Designing a minibinder against HNS binding protein

The site on HNS binding protein posed a problem of mixed chemistry. Its largely helical surface placed lysine and arginine beside leucines, a cysteine and a stretch of small residues with accessible backbone. A binder had to cover the nonpolar parts without leaving the neighbouring polar groups short of partners or water.

The target sequence was: MAMTKRMRVSFSLGAVLSTEDVDHFKKSLCKLSRKVLNGENTTGLERKMVEVGATEGLEAVVELVIKKGIVDGLKEDLSSYADKPSFGDFRVEFKQ

The starting design, a 67-residue minibinder, was: HLSIAEQRKILINAFFDALDEWLNAGGDEEKKRAAAERMESALAKLRAIGSYKYAKTFAGFMENVTN

The predicted pose of the binder on its target:
Amino acid sequence: MAMTKRMRVSFSLGAVLSTEDVDHFKKSLCKLSRKVLNGENTTGLERKMVEVGATEGLEAVVELVIKKGIVDGLKEDLSSYADKPSFGDFRVEFKQ
Amino acid sequence: HLSIAEQRKILINAFFDALDEWLNAGGDEEKKRAAAERMESALAKLRAIGSYKYAKTFAGFMENVTN
């Protein structure tokens, strides 16, 4: 009597960060990095942001944060349509 | 008399104080230059106390944030 439906959903998004948004993000990352490196209580995502910022650069940190936000938001919204949702891996590709 | 860990904490704060000043300097090239010099000083001091991993991390931040 139960029904299972499998689906694949794909879509494209565009986003623009102003010079002011980028500057604010740099300042926020500086404050976060001080907090993480001083051993203050932080989340796993916050610690990952600092690692990526130091090794890969600012653009990579922005992509990490956008991906996390999109994936979490989609899971929350889509969970309202099913009692026991099951999600495959979310695939996010950033285009240059 | 300070432990390595205490010296490292002081240098972390010194580095990020300078980075914050660099980020808030606007177009003032003299302020940026002075802040960058202080960041480099903190890096050199980190190397002097044997904190090479932290010095590498801070050098990465300096390069990636101040480009």

All structures and binding outcomes described here came from computation, and none was measured.

On the binder's first helix, I12, F16, L19 and L23 lay along the target from K26 to L37, while N13, D17 and N24 supplied polar contacts. On its third helix, F58, F61, N64 and V65 completed the interface. Each mutant was made from the best design at that point, called the template.

K9G, I12Q, L23V and N67E together were likely a setback. Binder I12 had rested against target L37, and binder L23 against target K26, K27 and C30, while the other two positions only grazed the site. A polar glutamine and a shorter valine may have weakened that packing, but the mutant could not be placed reliably on the target.

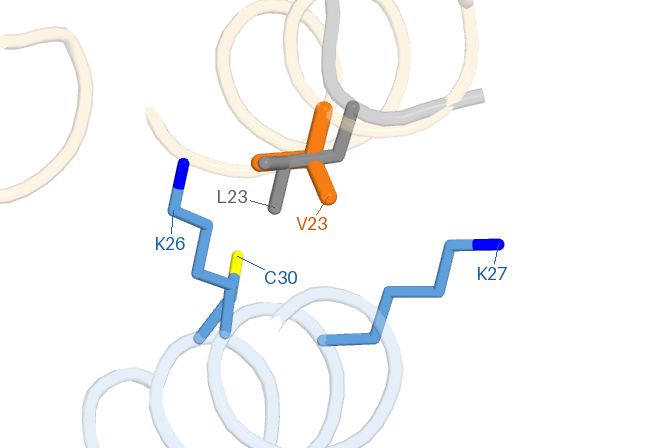
Binder L23V is shown with target K26, K27 and C30, with the old side chain gray, the new one orange and the target residues blue. Throughout, dashed lines are the polar contacts of just the one model drawn; the text goes by what most predictions agree on, which may be fewer bonds.

Introduced into the template, F16M produced a loss in predicted binding. The phenylalanine had lain across target S33, R34 and L37, with a backbone hydrogen bond to R34. Flexible methionine may have been a poor substitute for the rigid ring in this setting, though there was no dependable pose to confirm it.

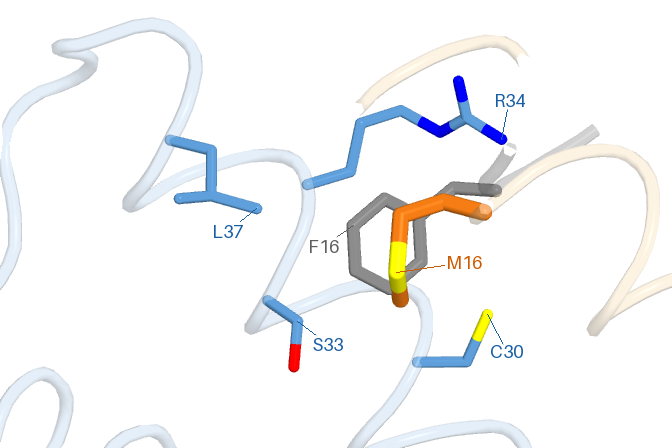
Binder F16M is shown with target C30, S33, R34 and L37.

I12N, F16S, F61E and N64T were predicted to make the design bind worse. Binder I12 and F16 had shared target L37, and binder F61 had covered target L29, S33, V50, G53 and A54. Binder N64 had hydrogen-bonded to the backbone of the last two. The new contacts were uncertain, but turning three hydrophobic side chains polar plausibly removed much of the reason to bury this face.

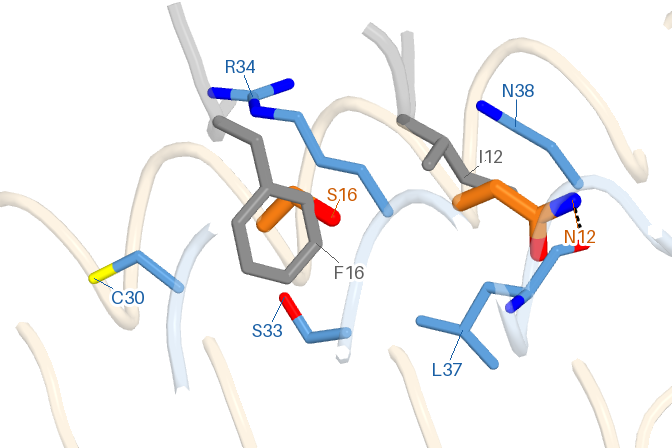
Binder F16S and I12N are shown with target C30, S33, R34, L37 and N38.

I12R, N13Y, F16L and F61M were probably a step backward, and left the binder's position unresolved. Binder N13 had hydrogen-bonded to target R34 and N38, an arrangement that bulky tyrosine might not reproduce. Arginine also put a charge where isoleucine had met target L37. Neither effect could be separated from the loss of the two phenylalanine rings.

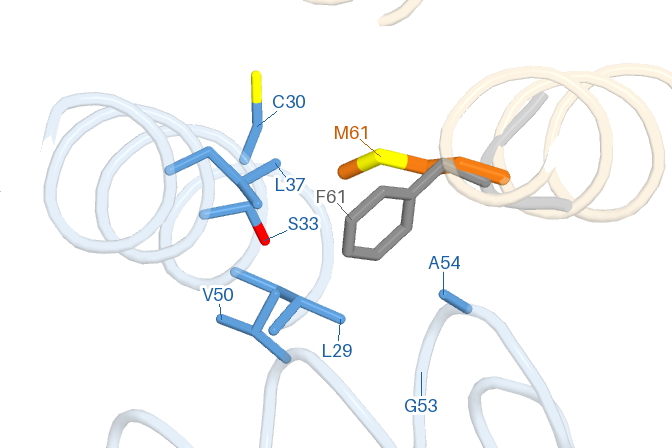
Binder F61M, overlaid on the template's pose, is shown with target L29, S33, V50, G53 and A54.

In the template, F16Y, D20P, F61D and N64L lowered the computed binding. Binder D20 had only brushed target C30, but proline could have distorted the first helix. Aspartate brought charge to the largely nonpolar patch around target V50, and leucine lacked the amide that had bonded to the target backbone. Without a trustworthy pose, these explanations remained inferences.

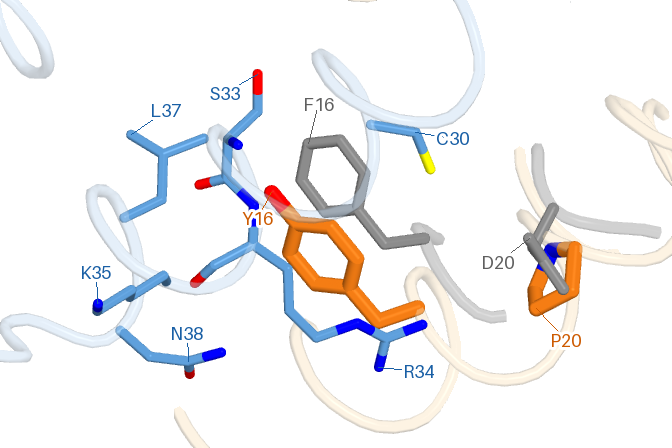
Binder F16Y and D20P, overlaid on the template's pose, are shown with target C30, S33, R34 and L37.

V65L made the design bind far better in the prediction. The valine had sat against target K26 and formed a backbone hydrogen bond with it, whereas leucine reached target L29 and L58. Its extra length apparently exchanged contact with a lysine for better-matched packing among leucines. Elsewhere, binder F16 gained contact with target C30 and lost its backbone hydrogen bond to R34, while binder N24 settled against target K27. This mutant became the template.

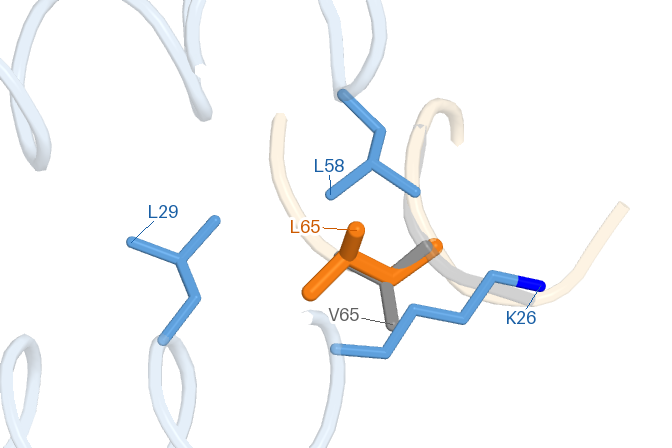
Binder V65L is shown with target K26, L29 and L58.

I12Y, D17E, L23D and N24F were likely a major setback, with no credible bound arrangement. Aspartate removed the leucine that had spanned target K26, K27 and C30, and phenylalanine could not keep the side-chain hydrogen bond to target K27. Glutamate preserved the charge facing target R34 but altered its reach, while tyrosine added bulk near target L37. Any of these could have contributed.

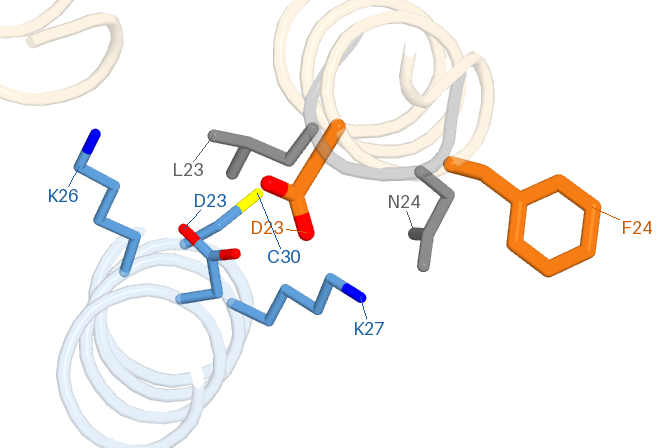
Binder L23D and N24F, overlaid on the template's pose, are shown with target D23, K26, K27 and C30.

Introduced into the template, S41K produced essentially no change in predicted binding. This position lay on the binder's second helix, and neither serine nor lysine made a lasting contact with the target, which probably explained the indifference. The serine was kept.

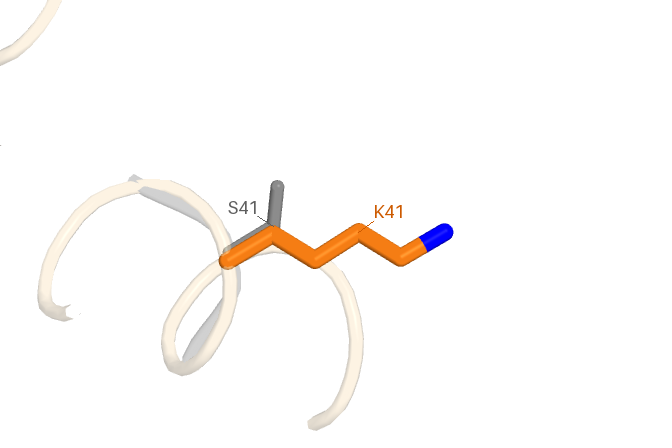
Binder S41K is shown with no target residue near enough to draw.

With N13D, the design was expected to bind much as before. Asparagine had hydrogen-bonded to target R34 and N38. Aspartate kept the bond to N38 while lying against R34 and forming a salt bridge with it. The cost of desolvating a charge may have offset the new attraction, especially as binder D17 already paired with that arginine. The mutation was not carried forward.

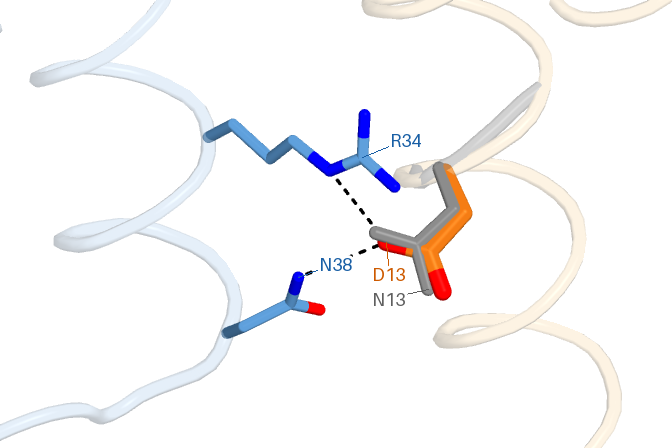
Binder N13D is shown with target R34 and N38.

L19E, N24H, Y54R and G60P were probably a large step backward. Binder L19 and Y54 had covered target C30 and L37 respectively, and both became charged, while histidine replaced a hydrogen-bonding partner of target K27. Binder G60 had scarcely met target A54, but proline there may have disrupted the third helix. The modelled complex was too uncertain to distinguish these causes.

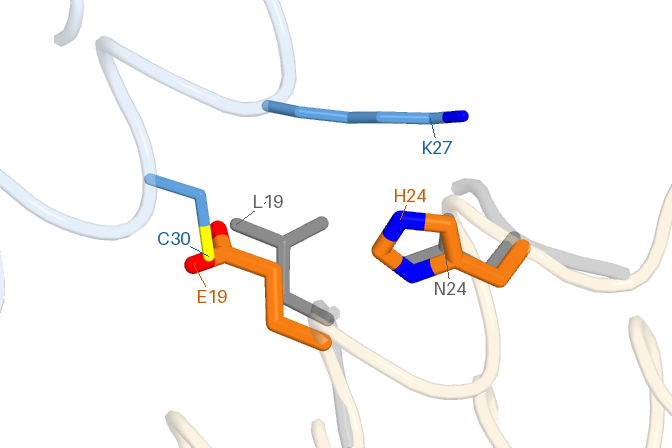
Binder L19E and N24H, overlaid on the template's pose, are shown with target K27 and C30.

Added to the template, D17V, N24Q, T57M and L65E caused a steep loss in computed binding and left no reliable pose. Valine could not form the salt bridge to target R34, and glutamate put a carboxylate where leucine had met target L29 and L58. These seemed likelier causes than the conservative glutamine or the replacement of the lightly engaged threonine, though none was tested alone.

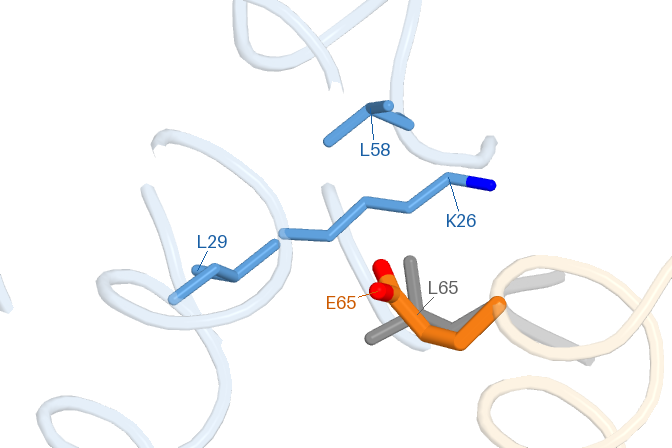
Binder L65E is shown with target K26, L29 and L58.

I12Y, F16D, D17G and N64L were predicted to make the design bind far worse. Aspartate replaced a ring that had covered target C30, S33, R34 and L37. Glycine gave up the salt bridge to target R34, and leucine the hydrogen bonds to the backbone of target G53 and A54. No convincing complex emerged, perhaps because both contacting helices lost interactions at once.

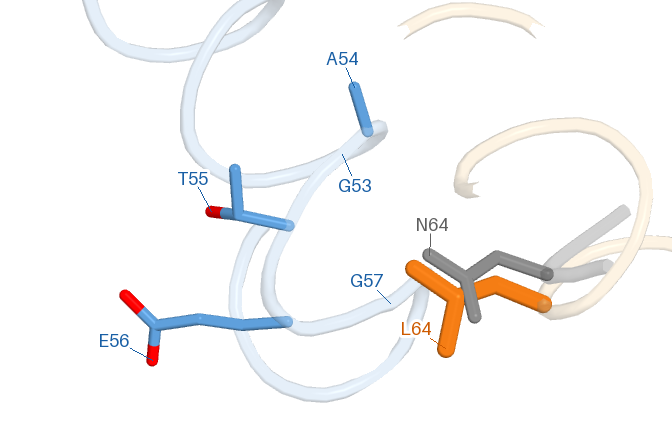
Binder N64L, overlaid on the template's pose, is shown with target G53, A54, T55, E56 and G57.

L19M was likely a wash. Methionine lay against target C30 just as leucine had, suggesting that either nonpolar side chain could cover the cysteine despite the difference in shape. The template retained leucine.

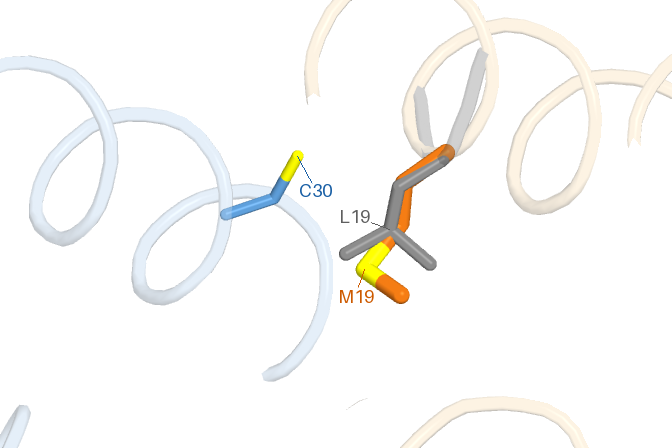
Binder L19M is shown with target C30.

Introduced into the template, K9N, F16S, L23E and F61Y sharply reduced predicted binding. Serine and glutamate replaced two hydrophobic side chains that had shared target C30. Tyrosine added a hydroxyl to the ring near target V50, G53 and A54, where it might have lacked a partner. Lost packing was a reasonable explanation, but the mutant's own contacts could not be established.

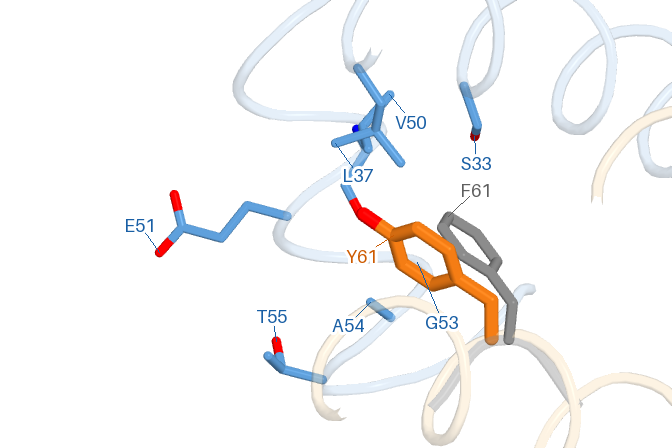
Binder F61Y, overlaid on the template's pose, is shown with target S33, L37, V50, G53 and A54.

F16V, N24R, Y54H and F61L made the design bind better in the model. Histidine kept the tyrosine's contact with target L37 and added a hydrogen bond to its backbone. Valine touched only target C30 and R34, and leucine only target G53 and A54, both covering less than the rings had. Arginine stayed against target K27, but lost the hydrogen bond and brought like charges together.

Meanwhile, binder I12 gained packing against target N38, as did binder T57 and F58 against target L37. The smaller side chains may have let the helices settle differently around that leucine. The contacts explained the gain only in part, and no single mutation could take the credit. All four passed into the template.

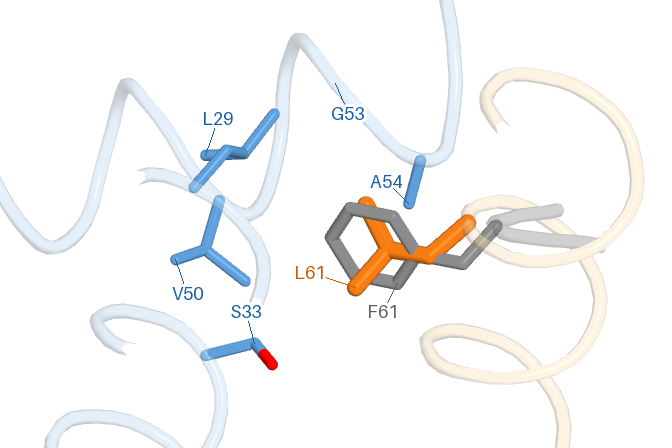
Binder F61L is shown with target L29, S33, V50, G53 and A54.

I12F, D20P, L61K and N64Q were likely a severe setback. Lysine placed a charge where leucine had met target G53 and A54, and the longer glutamine may have misaligned the amide that bonded to their backbone. Phenylalanine could have crowded target L37 and N38, while proline again threatened the first helix. No dependable pose was available to test these ideas.

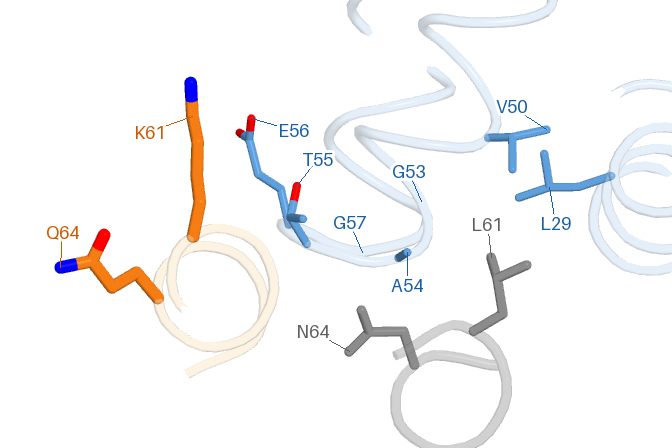
Binder L61K and N64Q, overlaid on the template's pose, are shown with target L29, V50, G53, A54 and G57.

The best design overall carried V65L together with F16V, N24R, Y54H and F61L. It was predicted to bind far better than the starting design, and its interface was modelled with confidence.

Its sequence was: HLSIAEQRKILINAFVDALDEWLRAGGDEEKKRAAAERMESALAKLRAIGSYKHAKTFAGLMENLTN

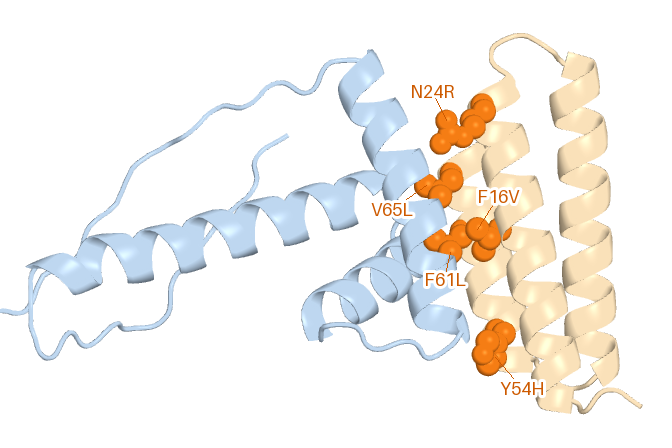
The final complex is shown with the target pale blue, the binder pale orange and the side chains that differ from the start as orange spheres.

The predictions most clearly favored leucine at binder position 65, where it reached target L29 and L58. They also favored nonpolar side chains at binder positions 12, 16, 19 and 23 along the target's K26 to N38 stretch, and at binder position 61 over target G53 and A54. Rings at binder positions 16 and 61 were dispensable in one combination, in which binder H54, T57 and F58 gathered around target L37, although F16M alone was unfavorable.

Around this core, the preferred designs kept binder D17 paired with target R34, a small hydrogen-bonding side chain at binder position 13 facing target R34 and N38, and binder N64 bonded to the backbone of target G53 and A54. The predictions disfavored mutants that put charged or polar residues in the nonpolar core, removed those polar partners or introduced proline into a contacting helix. Because those mutations came in groups, the evidence was firmer for the pattern than for any one substitution.